Mutating a nanobody against a Sphaerochaeta FMN-binding protein

An aspartate, a negative charge on a strand rich in leucines, marks this site on the target, an FMN-binding domain-containing protein from Sphaerochaeta. The binder is a nanobody with three binding loops, CDR1 to CDR3. All structures and outcomes here are computed predictions, unverified by measurement.

Target sequence: MIILIIAGQITFKRVQRNLEGLKDLSVVTPPLSSIKDGTYEGGFAMFPVKVKVAATIKEGTISDLQLLEHRSGQGQPAEAILASVLTEQKLDVDTISGATYSSIVILKAIEDAMKKAQ

Starting nanobody: QVQLQESGGGLEQAGDSLRLSCAASGLSISFLTIGWFRQAPGKEREFVAYIRVYDGSTYYTNSVKGRFTISRDNAKNTVYLQMNSLKPEDTAVYYCARVVIYYDDPDNYSADYWGQGTQVTVSS

Numbering is sequential along each chain. Every mutation is in the binder, and each candidate is built on and compared with the best design so far.

Suppose Leu27→Val replaces a CDR1 leucine that rests on target Leu67. What happens to binding?

Result: It is predicted to weaken. The nanobody can no longer be placed reliably, perhaps because the shorter valine supports the loop less well.

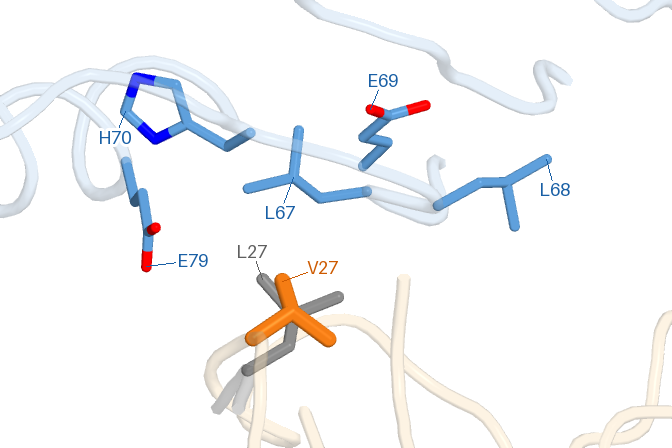
Leu27→Val near target Leu67, Leu68 and Glu79, with the old side chain gray, the new one orange and target residues blue. In every panel, a dashed line is a polar contact in that particular model; a bond that most other predictions lack is treated as absent in the text.

Is binding gained or reduced with Phe31→Leu, where the CDR1 phenylalanine lies against target Leu82 and Ala83 and pairs backbones with Leu67?

Result: Greatly reduced, in the prediction. No dependable binding arrangement emerges. Leucine is still hydrophobic, but probably cannot cover this helical patch as the flat ring does.

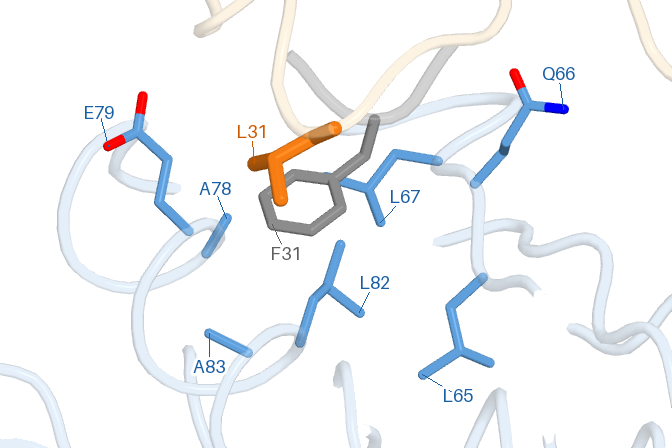
Phe31→Leu beside target Leu67, Leu82 and Ala83.

Would Phe31→Tyr/Thr33→Leu/Tyr102→Ser make a stronger or a weaker candidate? Besides the same phenylalanine, it changes Thr33, whose backbone hydrogen-bonds to target Gln66, and CDR3's Tyr102, which leans on target Thr39.

Result: Much weaker, by prediction. Its position on the target is uncertain. A hydroxyl at 31 may suit the nonpolar patch poorly, but any of the mutations could be responsible.

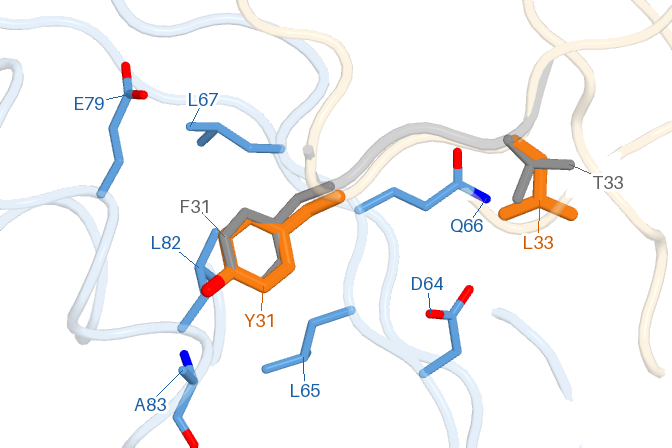
Phe31→Tyr/Thr33→Leu overlaid on the earlier complex, near target Gln66, Leu82 and Ala83.

Suppose Leu27→Gly/Tyr54→Thr/Ile101→Ala is introduced. Leu27 touches target Leu67, CDR2's Tyr54 covers target Ala83 and Leu86, and the backbone of CDR3's Ile101 bonds to target Thr39. What happens?

Result: Binding is expected to weaken sharply. No convincing complex forms in the model. All three side chains shrink, so lost hydrophobic surface is a plausible shared cause.

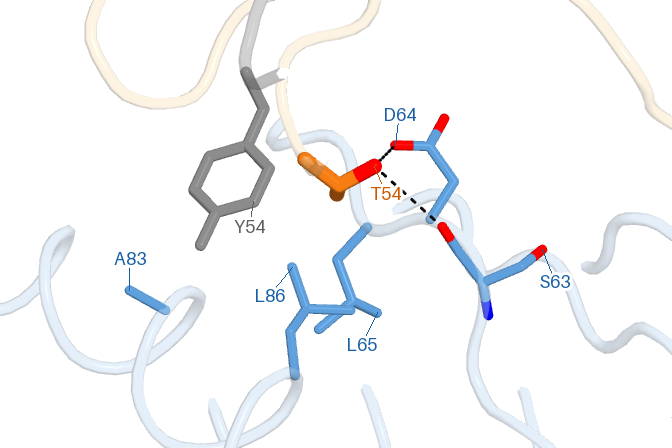
Tyr54→Thr beside target Ala83 and Leu86.

Is binding gained or reduced with Leu32→Phe, at a CDR1 position that only grazes target Gln66 and Leu67?

Result: Predicted binding is greatly reduced. The nanobody finds no settled placement. Such light contact explains little, though a larger ring might distort the loop beside binder Phe31.

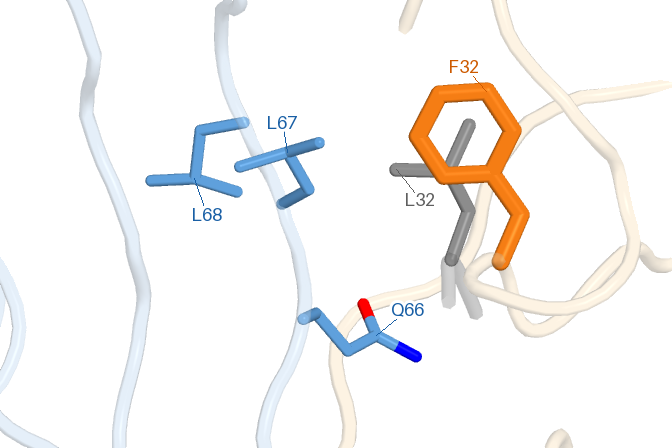
Leu32→Phe near target Gln66, Leu67 and Leu68.

Would Tyr102→Arg, replacing the CDR3 ring that lies on target Thr39, make a stronger or a weaker candidate?

Result: Neither; it is predicted to be about equivalent, and is not kept. Arginine only brushes Thr39, while binder Asp104 trades its salt bridge with target Lys58 for a hydrogen bond to target Ser63. These changes may roughly cancel.

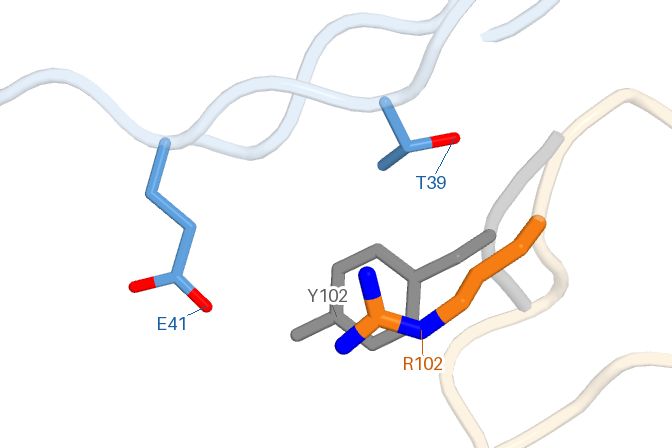
Tyr102→Arg beside target Thr39 and Glu41.

Suppose the binder receives Arg52→Ser/Arg98→Ser/Ile101→Arg. CDR2's Arg52 forms a salt bridge with target Asp64, CDR3's Arg98 lies against target Leu68 and bonds to its backbone, and Ile101's backbone bonds to target Thr39. What follows?

Result: Binding is expected to weaken. The modelled complex is unreliable. Serine is probably too short to replace either arginine, though the effects cannot be separated.

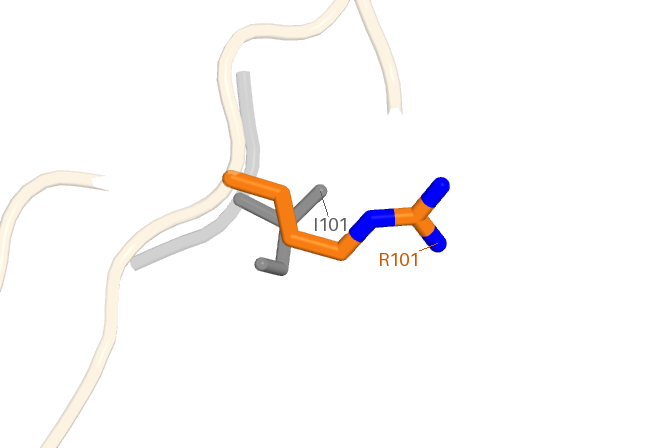
Ile101→Arg overlaid on the earlier complex, with no target residue near enough to draw.

Is binding gained or reduced with Asp105→Ser, at a CDR3 position with no lasting target contact?

Result: Gained, according to the prediction, and Ser105 is carried forward. Serine makes no stable contact either, so direct contacts do not explain this. Removing a charge beside binder Asp104 might help the loop settle.

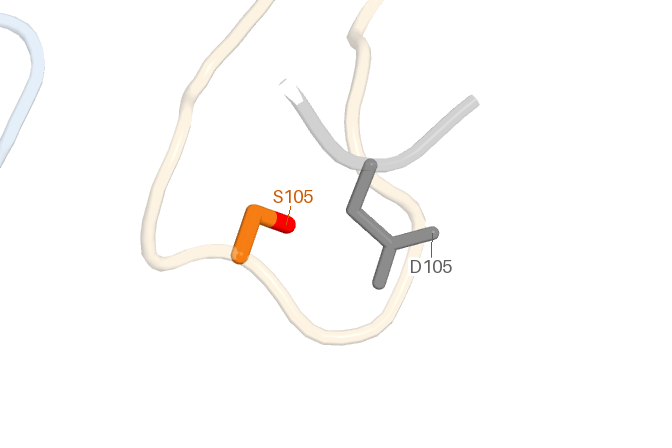
Asp105→Ser, with the old binder overlaid on the new complex and no target residue near enough to draw.

Would Ser28→Gly/Leu32→Ser/Tyr103→Glu make a stronger or a weaker candidate? In CDR1, Ser28 skims target Glu79, and Leu32 skims Gln66 and Leu67. CDR3's Tyr103 now lies against target Asp37, Gly38 and Lys58, hydrogen-bonding to Asp37 and, through its backbone, Thr39.

Result: Stronger, by prediction, and all three mutations are kept. Gly28 and Glu103 have no persistent contacts and Ser32 retains a light touch, while binder Val100 now meets target Leu68. The loops may seat better, but no single mutation can be credited.

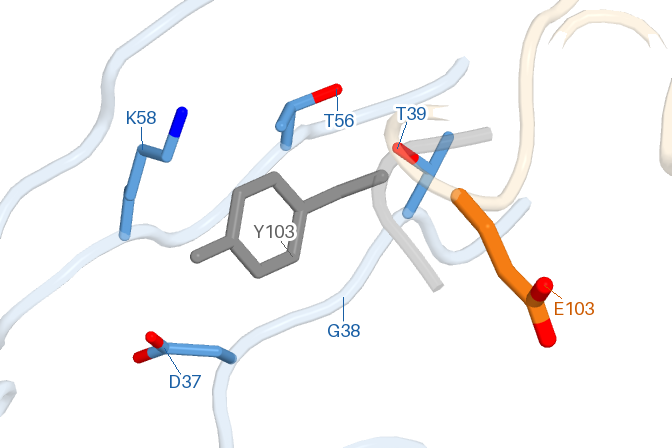
Tyr103→Glu near target Asp37, Gly38, Thr39 and Lys58.

Suppose Ser32→Leu/Glu103→Tyr/Asn108→Asp is introduced. Ser32 brushes target Gln66 and Leu67, while the two CDR3 residues have no regular partner. What happens to binding?

Result: It is predicted to fall steeply, leaving no trustworthy placement. Two mutations restore residues tolerated earlier, which casts suspicion on the new charge at 108, but they now accompany Gly28, so the cause stays open.

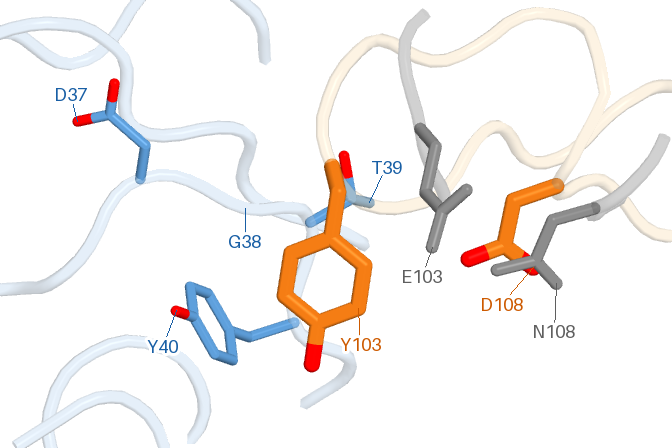
Glu103→Tyr/Asn108→Asp overlaid on the earlier complex, with target Asp37, Gly38 and Thr39.

Is binding gained or reduced with Arg98→Tyr, where the arginine rests on target Leu68 and hydrogen-bonds to its backbone?

Result: Heavily reduced, in the model. No clear binding geometry remains. A rigid ring probably cannot reproduce the way flexible arginine reaches the target backbone.

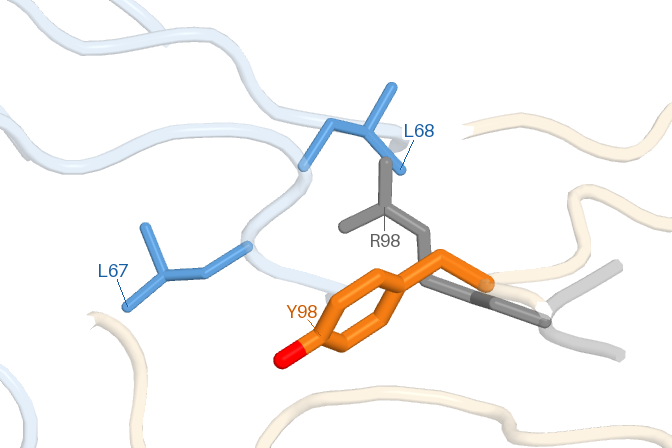
Arg98→Tyr beside target Leu67 and Leu68.

Would Asp104→Arg, reversing the charge of a CDR3 residue salt-bridged to target Lys58, make a stronger or a weaker candidate?

Result: Weaker, as computed. Arg104 lies on target Asp37 and bonds to its backbone, and binder Glu103 picks up target Thr39 and Thr56. However, the salt bridge disappears, as do the links from binder Thr33 and Val100 to target Gln66 and Leu68. The new contacts apparently fail to repay those losses.

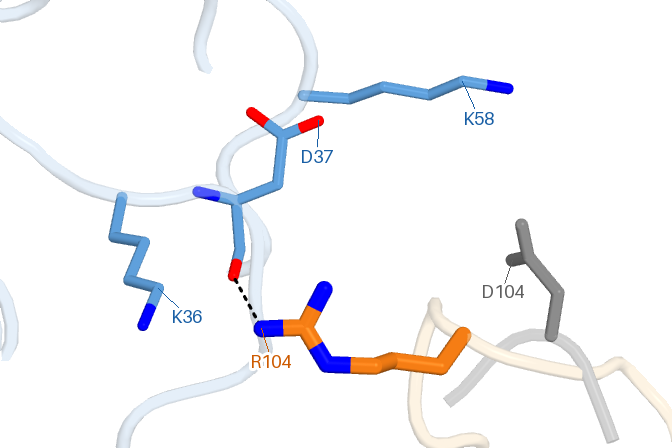
Asp104→Arg near target Lys36, Asp37 and Lys58.

Suppose Arg98→Met replaces the arginine that contacts target Leu68 and bonds to its backbone. What happens?

Result: Binding is expected to weaken greatly. The model cannot position the nanobody with assurance. Methionine is long and flexible but its side chain donates no hydrogen bond, suggesting, alongside the tyrosine result, that arginine's charged tip matters.

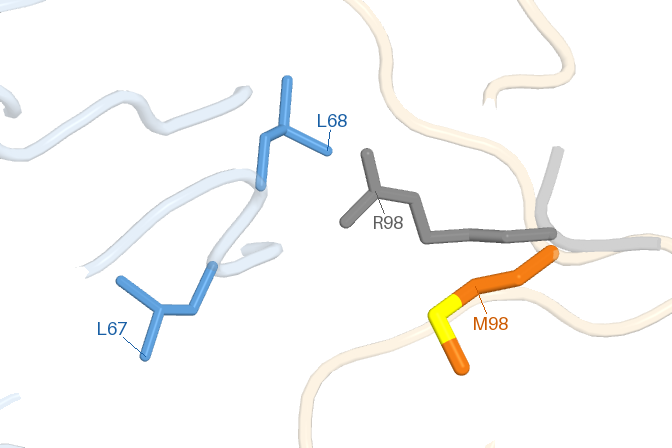
Arg98→Met overlaid on the earlier complex, beside target Leu67 and Leu68.

Is binding gained or reduced with Leu27→Phe, now that this leucine only lightly touches target Leu67, Leu68 and Glu79?

Result: Gained, in the prediction, and Phe27 is kept. The ring has no consistent target contact, but the backbone of binder Val99 takes over from Thr33 in bonding to target Gln66. Since the smaller valine fares worse here, bulk may help by bracing the loops.

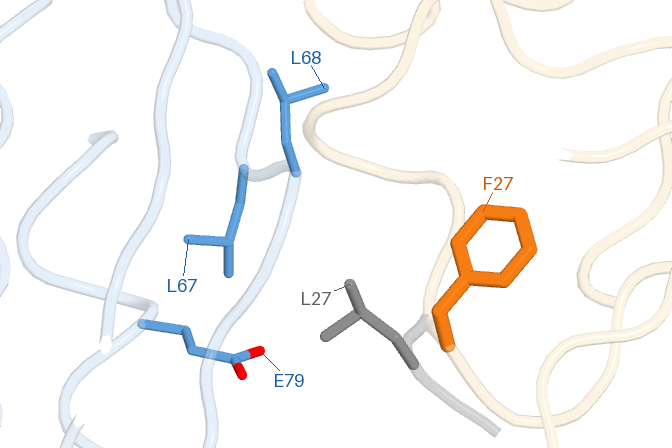
Leu27→Phe near target Leu67, Leu68 and Glu79.

Would Ser110→Gly, at a CDR3 serine just within reach of target Glu41, make a stronger or a weaker candidate?

Result: Weaker, the prediction suggests. Glycine loses that faint contact and may also leave the loop too flexible.

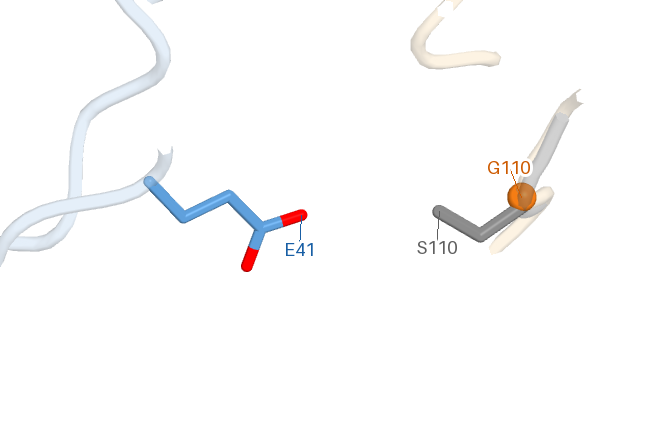
Ser110→Gly near target Glu41.

Suppose Thr33→Val/Tyr54→Gln/Arg98→Met is introduced. Thr33 now grazes target Asp64 and Gln66, Tyr54 covers target Ala83 and Leu86, and Arg98 holds target Leu68. What happens?

Result: Predicted binding drops sharply, and no credible complex emerges. Arg98→Met is very damaging alone and could suffice, so the cost of the other mutations is unknown.

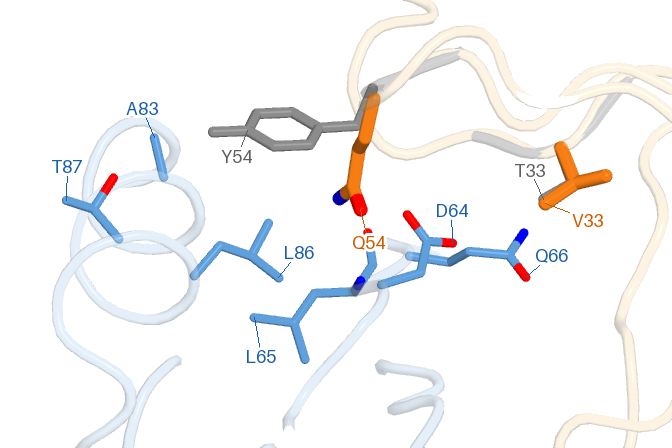
Tyr54→Gln/Thr33→Val overlaid on the earlier complex, near target Asp64, Gln66, Ala83 and Leu86.

The best design overall carries Leu27→Phe/Ser28→Gly/Leu32→Ser/Tyr103→Glu/Asp105→Ser. It is predicted to bind far better than the start, with a confidently modelled interface.

Final nanobody: QVQLQESGGGLEQAGDSLRLSCAASGFGISFSTIGWFRQAPGKEREFVAYIRVYDGSTYYTNSVKGRFTISRDNAKNTVYLQMNSLKPEDTAVYYCARVVIYEDSPDNYSADYWGQGTQVTVSS

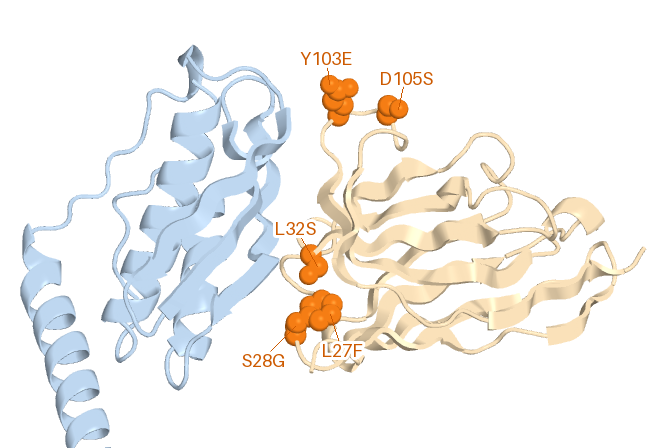
The final complex, with the target pale blue, the binder pale orange and side chains differing from the start as orange spheres.

What does this target want from a binder? The predictions favor aromatic rings on its hydrophobic helical patch: binder Phe31 against Leu82 and Ala83, and Tyr54 against Ala83 and Leu86. Along the target's strand they favor arginines, with binder Arg52 pairing with Asp64 and Arg98 reaching the backbone of Leu68. The evidence is firmest for Phe31 and Arg98, since Arg52 and Tyr54 never change alone. The backbones of binder Phe31, Val99 and Ile101 bond to target Leu67, Gln66 and Thr39, respectively. Binder Val100 adds nonpolar contact with Ala54 and Leu68, and binder Tyr102 meets Thr39 and Glu41, though arginine is tolerated at 102 in the starting design.

Around this core, the predictions favor a bulky residue at binder position 27, serine over aspartate at 105, and Gly28, Ser32 and Glu103 as a set, all with little direct target contact. They argue against replacing Phe31 or Arg98, shrinking residue 27, putting phenylalanine at 32, reversing the charge at 104 or placing glycine at 110.